# Side-chain swaps in a minibinder against a phage Cro-like repressor

A protein surface that mixes charged and oily side chains poses a chemical problem: a binder must cover the oily ones without stranding charges away from water. The largely helical site studied here, on a phage Cro-like repressor from Paucilactobacillus hokkaidonensis, was such a surface. All structures and binding effects below came from computation, and none was measured in a laboratory.

Target sequence, possibly one domain of the protein: MIKEMINLNAIKRKRIEKMYTVSEMAELLDLRSPDKYFRRESGEYNFQVNELPALSKALGMPIENFFVTDLRKSKNKEVVK

Starting minibinder, 76 residues: SPTPDDLIDAISAIDAVAARYGAPDDADLQELLARMQGILRRYLASGEPRLAPDDQVELAALIATLDRVAERIEAQ

Modelled complex:
Amino acid sequence: MIKEMINLNAIKRKRIEKMYTVSEMAELLDLRSPDKYFRRESGEYNFQVNELPALSKALGMPIENFFVTDLRKSKNKEVVK
Amino acid sequence: SPTPDDLIDAISAIDAVAARYGAPDDADLQELLARMQGILRRYLASGEPRLAPDDQVELAALIATLDRVAERIEAQ
Repeated sequence: MIKEMINLNAIKRKRIEKMYTVSEMAELLDLRSPDKYFRRESGEYNFQVNELPALSKALGMPIENFFVTDLRKSKNKEVVK
Repeated sequence: SPTPDDLIDAISAIDAVAARYGAPDDADLQELLARMQGILRRYLASGEPRLAPDDQVELAALIATLDRVAERIEAQ
């Protein structure tokens, strides 16, 4: 079973590597406060679909790189979508 | 001894404290962030799998300071 999830850890690591603050990310995503961005990055609240292009631009990551394909061997060999 | 993952986690913890307690401008948190970012910058530039020995020592001290600063902010 292939499942695609937003890789929050990758987003967090890339933001930190680029030396962006939570406050700067909130501004880049046009969010009302730094707390709004933090809740998304922490997993308390989901990134909205319309926020992904800005997130991609801010981090220099193609949108497809936000998704982790969690390839787990179940009863069958890996299944890729 | 602290690892690059510990550094990332420490920077993330600064973000969490600032957000949870509404303290983004706290001077001690800002200083900790700047120091940890300096270590991160050196690490990324080095290409090495580990933090430099001196940076490992500094990071351990910064993490201990973060614990104390977080306790102060939490008690406010």

Two binder helices met the target in the starting model. On helix 1, D5 and D15 formed salt bridges with target R13 and R15, while I8, I11, S12, A16 and A19 lay along a stretch that included target K12, I16 and F38. On helix 2, Q37, L40 and L44 faced target I16, E17 and M19. Each mutant carried one swap in the binder and was compared with the current lead, initially the starting design.

## I8F

Binder I8, on helix 1, rested against target R13 and I16. When it became phenylalanine, computed binding went up, and the mutant became the current lead. The ring kept both contacts and reached target E17, so broader coverage of the target helix may have helped. Elsewhere, binder R41 gained a contact with target M19, and binder D15 lost one with target F38.

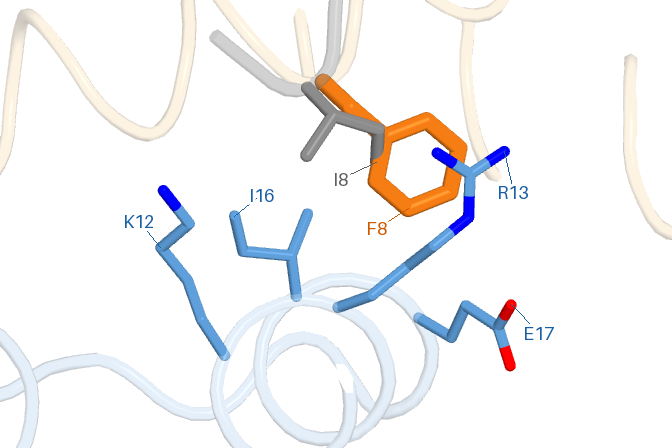
I8F beside target K12, R13, I16 and E17, with the old side chain gray, the new one orange and target residues blue. Throughout, dashed lines are the polar contacts of just the one model drawn; a bond that most other predictions lack is treated as absent in the text.

## R20K

Binder R20, on helix 1, had no persistent contact with the target. Lysine in its place was predicted to weaken binding, so arginine stayed. K20 kept the positive charge and likewise found no lasting partner, which left the loss unexplained by the contacts.

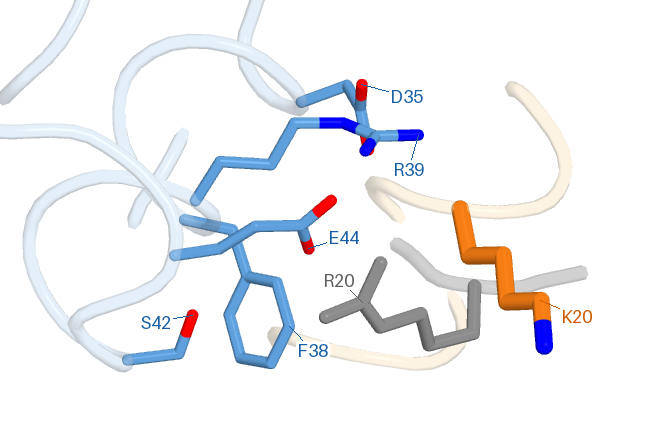
R20K with target D35, F38, R39, S42 and E44.

## R41L

On helix 2, binder R41 leaned on target M19. The calculation strongly disfavored leucine here, and the swap was dropped. L41 still touched the methionine, ordinarily a good partner for leucine, so an oily contact alone apparently could not replace what arginine supplied.

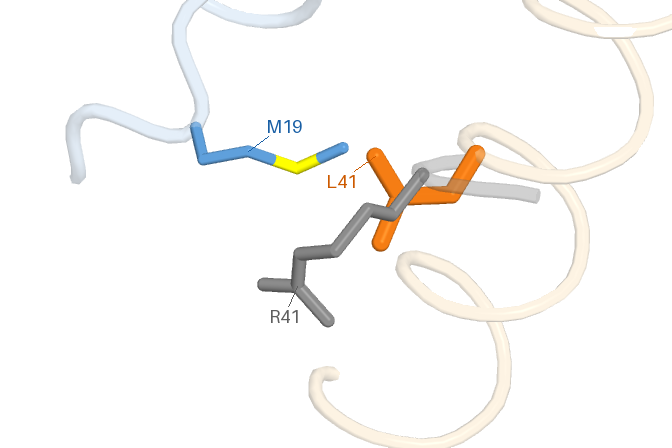
R41L next to target M19.

## R41V

Valine was next to replace binder R41 beside target M19. Computed binding went down sharply, and arginine remained. The methionine contact again survived. Valine is short and a poor helix former, but the similar result with leucine pointed more toward the loss of arginine's length or charge.

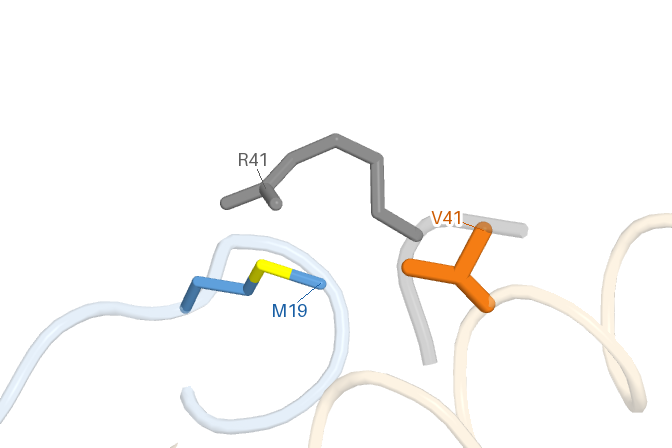
R41V next to target M19.

## L44K

Binder L44, further along helix 2, lay against target E17. A lysine there was computed to be unfavorable and was not kept. K44 formed a hydrogen bond to the backbone of target E17, with no salt bridge to its carboxylate. That exposed bond was probably worth less than the leucine's packing.

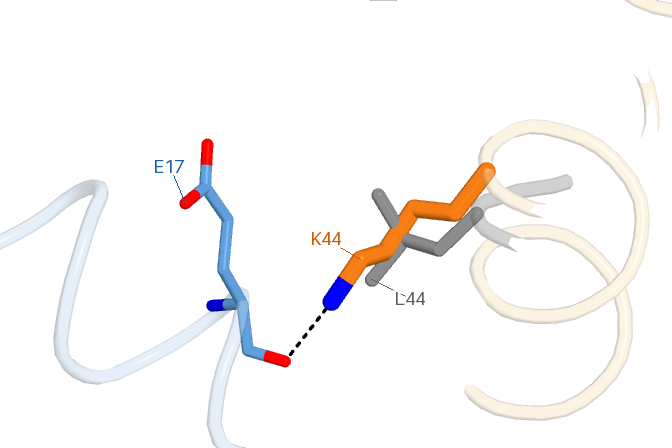
L44K alongside target E17.

## D15N

Binder D15, on helix 1, formed a salt bridge with target R15 and touched target V22. Its conversion to asparagine was predicted to weaken binding greatly, so aspartate was retained. The mutant could not be placed reliably on the target. Because asparagine is nearly the same shape but neutral, the negative charge was the likely requirement.

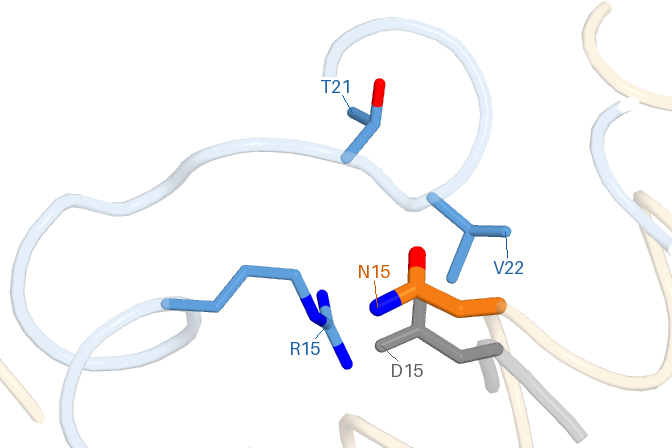
D15N near target R15, T21 and V22.

## R41F

This swap put phenylalanine in place of binder R41, the neighbor of target M19. It was computed to be highly unfavorable, and the current lead stood. Like leucine and valine, the ring maintained the methionine contact. Hydrophobic residues of different sizes had thus all fared poorly, suggesting a role for arginine's charge or reach that the contacts did not reveal.

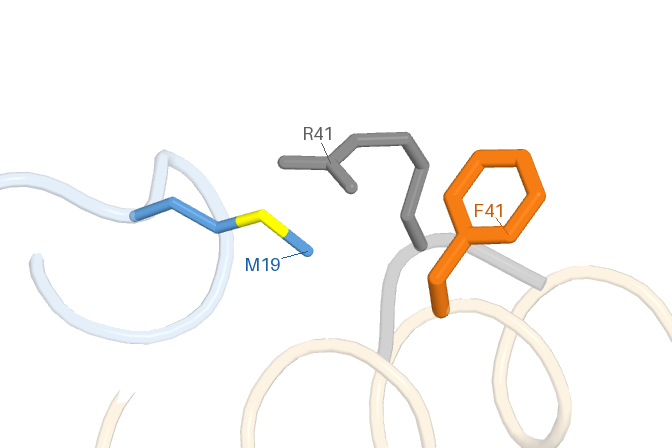
R41F next to target M19.

## I11N

Binder I11, on helix 1, made a hydrophobic contact with target I16. With asparagine there, computed binding went down steeply, and the swap was discarded. No dependable model of the complex emerged. A small polar amide would probably cover the target's isoleucine poorly while giving up hydrogen bonds to water.

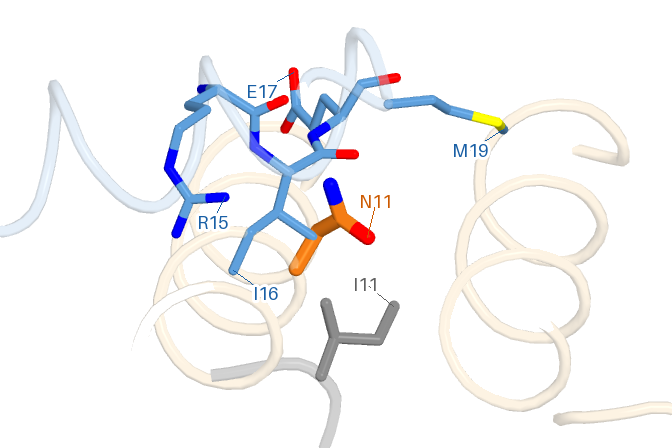
I11N laid onto the earlier design's pose, with target R15, I16, E17 and M19.

## F8L

Binder F8 spanned target R13, I16 and E17. Leucine at this position was heavily disfavored by the calculation, so phenylalanine stayed. The mutant's binding position was uncertain. Smaller size alone was an unlikely cause, since the starting design had an isoleucine of equal size here, and shape may have mattered.

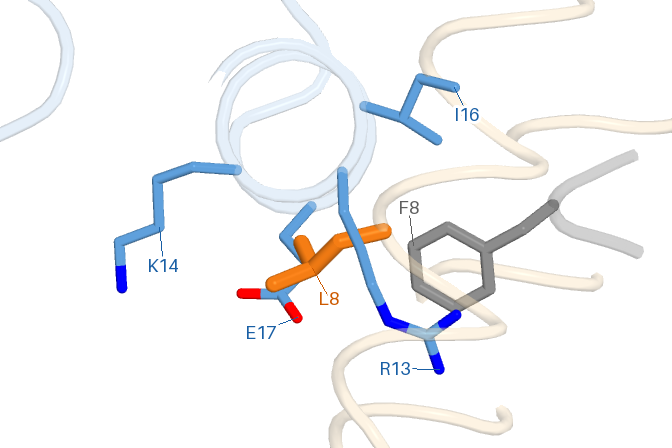
F8L laid onto the earlier design's pose, with target R13, K14, I16 and E17.

## S12W

Binder S12, on helix 1, only grazed target K12 and I16. Tryptophan in its place was predicted to strengthen binding, and this mutant became the current lead, carrying F8 and W12. The indole nestled against target K12, I16, F38 and S42 and formed a hydrogen bond with target E41. It appeared to fill space that serine had left open, with its ring NH suiting the nearby carboxylate.

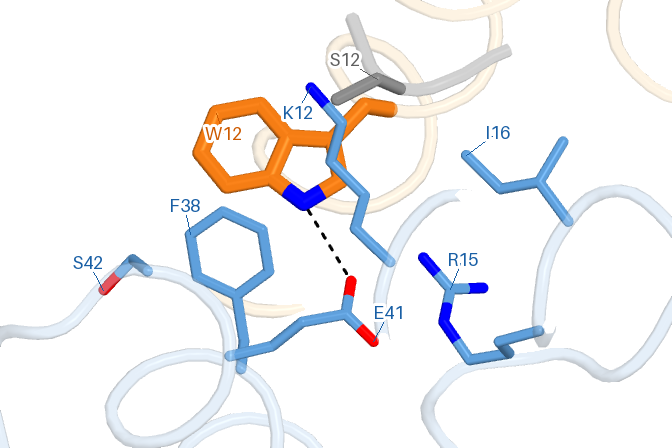
S12W among target K12, R15, I16, F38, E41 and S42.

## I11R

Arginine replaced binder I11, which sat against target I16. The swap was computed to be very unfavorable and was set aside. As with asparagine, the model gave no trustworthy arrangement of the two proteins. Both results fitted a need for a nonpolar side chain, and a positive charge near target R15 may have added to the cost.

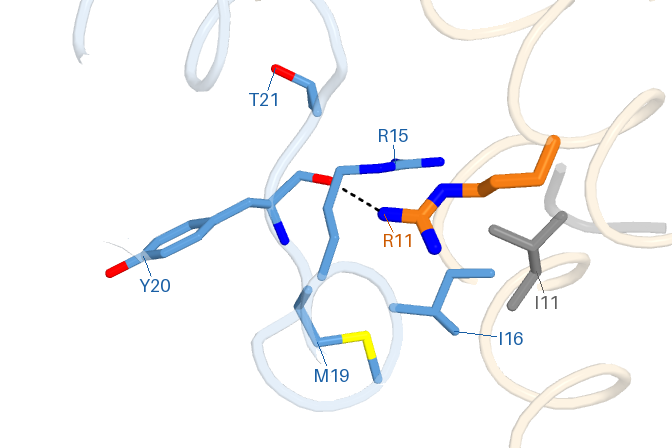
I11R near target R15, I16, M19, Y20 and T21.

## L40E

Binder L40, on helix 2, touched both target I16 and M19. On changing it to glutamate, computed binding went down by a large margin, and leucine was kept. The mutant's placement was unreliable. A carboxylate between these oily residues would probably lose its water without gaining a countercharge.

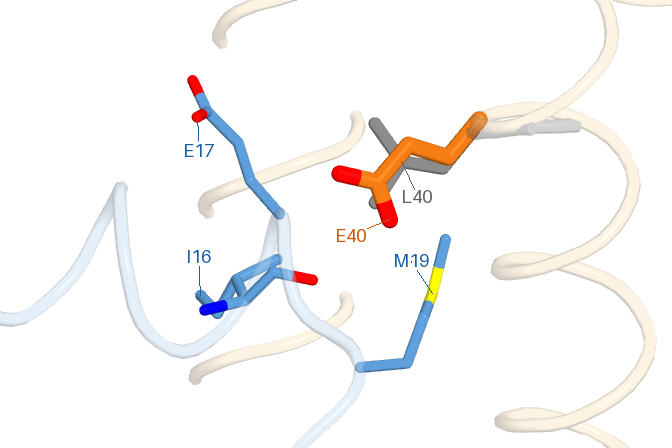
L40E laid onto the earlier design's pose, with target I16, E17 and M19.

## W12N

Binder W12 contacted target K12, I16, F38 and S42 and hydrogen-bonded to target E41. The calculation disfavored asparagine, leaving tryptophan in the current lead. N12 still touched target K12 and found a hydrogen bond to target R15, but the other contacts vanished, as did that between binder A19 and target F38. Like serine, asparagine seemed too small to fill the space.

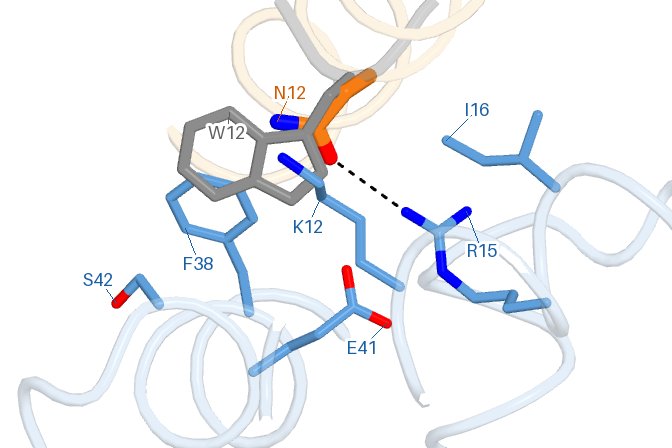
W12N among target K12, R15, I16, F38, E41 and S42.

## F8Y

Tyrosine added a hydroxyl to binder F8, whose ring lay over target R13, I16 and E17. This was predicted to weaken binding severely, and the swap was not adopted. With no reliable model of the complex, the cause remained uncertain. The hydroxyl may have crowded the site or been cut off from water.

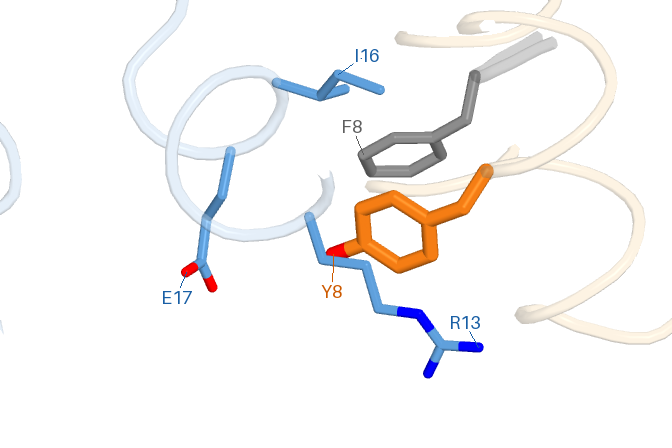
F8Y beside target R13, I16 and E17.

## Q37R

Binder Q37, on helix 2, rested on target M19. With arginine, computed binding was about the same, so the current lead kept glutamine. R37 preserved the contact and added a hydrogen bond to the backbone of target M19. That bond may only have replaced similar bonds to water.

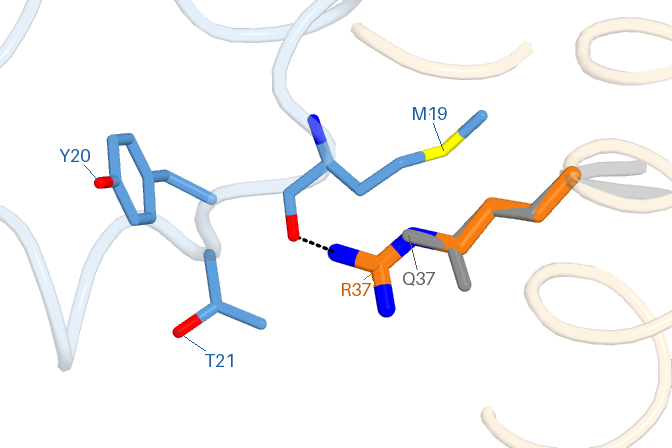
Q37R near target M19, Y20 and T21.

## F8I

Binder F8, in contact with target R13, I16 and E17, was returned to the original isoleucine, now with W12 present. Computed binding was essentially unchanged, and F8 was retained. I8 touched only target I16. Phenylalanine's earlier advantage may have faded once W12 also covered that residue. The contacts did not explain why isoleucine was tolerated when leucine, tried before W12 was added, had not been.

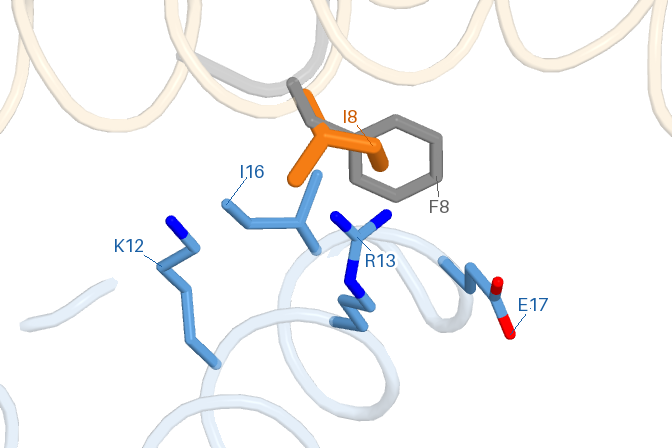
F8I beside target K12, R13, I16 and E17.

## A16E

Binder A16, on helix 1, touched target F38. Glutamate there was favored by the calculation, and the mutant became the current lead. E16 also lay against target F38 and formed no salt bridge, so the contacts gave no clear reason for the gain. Its longer chain may have covered more of the ring, or its charge may have suited the target's basic residues from a distance.

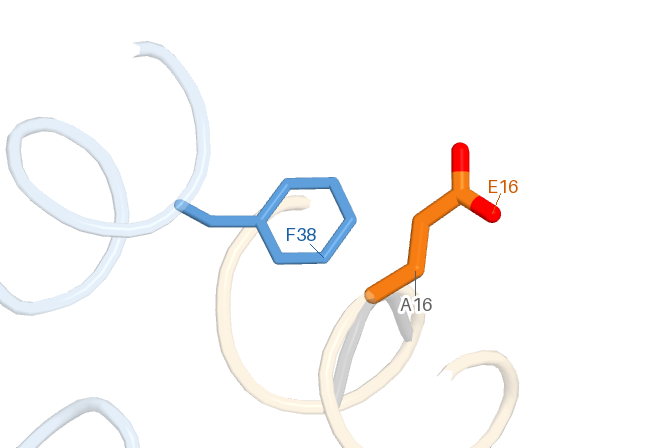
A16E against target F38.

## The final design

The best design overall combined I8F, S12W and A16E, and its predicted binding was far stronger than that of the start.

Final sequence: SPTPDDLFDAIWAIDEVAARYGAPDDADLQELLARMQGILRRYLASGEPRLAPDDQVELAALIATLDRVAERIEAQ

Its interface was modelled with confidence. Alongside the salt bridges from binder D5 and D15, binder D9 paired with target K12. Binder R20 now paired with target E44 and touched target F38, although it also lay near the like charge of target R39. Binder D15 again touched target F38, and binder A19 met target P34 and F38.

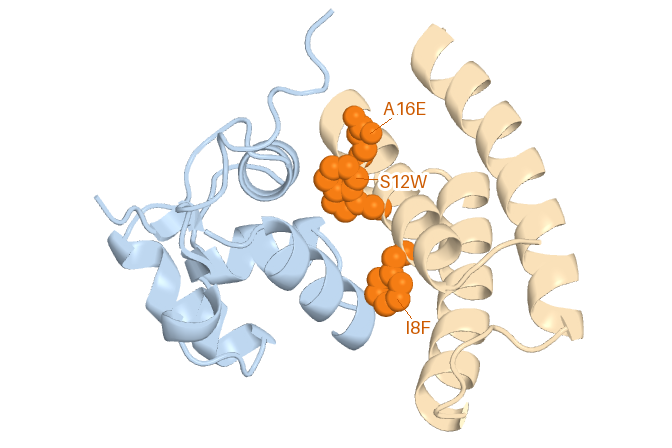
The final complex, with the target pale blue, the binder pale orange and side chains that differ from the start as orange spheres.

## What this target wants from a binder

The predictions favored a hydrophobic cluster around target I16, supplied by binder positions 8, 11, 12 and 40. Position 12 did best with tryptophan, which reached target F38 and offered a hydrogen bond to target E41. Position 8 accepted phenylalanine or, with W12 present, isoleucine. Isoleucine suited position 11, and leucine suited positions 40 and 44.

Around that cluster, the calculations favored aspartate at binder position 15, facing target R15, glutamate over alanine at 16, and arginine at 20 and 41. Position 37 accepted glutamine or arginine. The salt bridges from binder D5 and D9 were not tested by any swap.

The changes to avoid, by these predictions, were polar or charged residues at binder positions 11 and 40, leucine or tyrosine at 8, small polar residues at 12, loss of the charge at 15, hydrophobic replacements at 41, and lysine at 20 or 44. A new hydrogen bond did not make up for lost packing in either mutant that made that trade.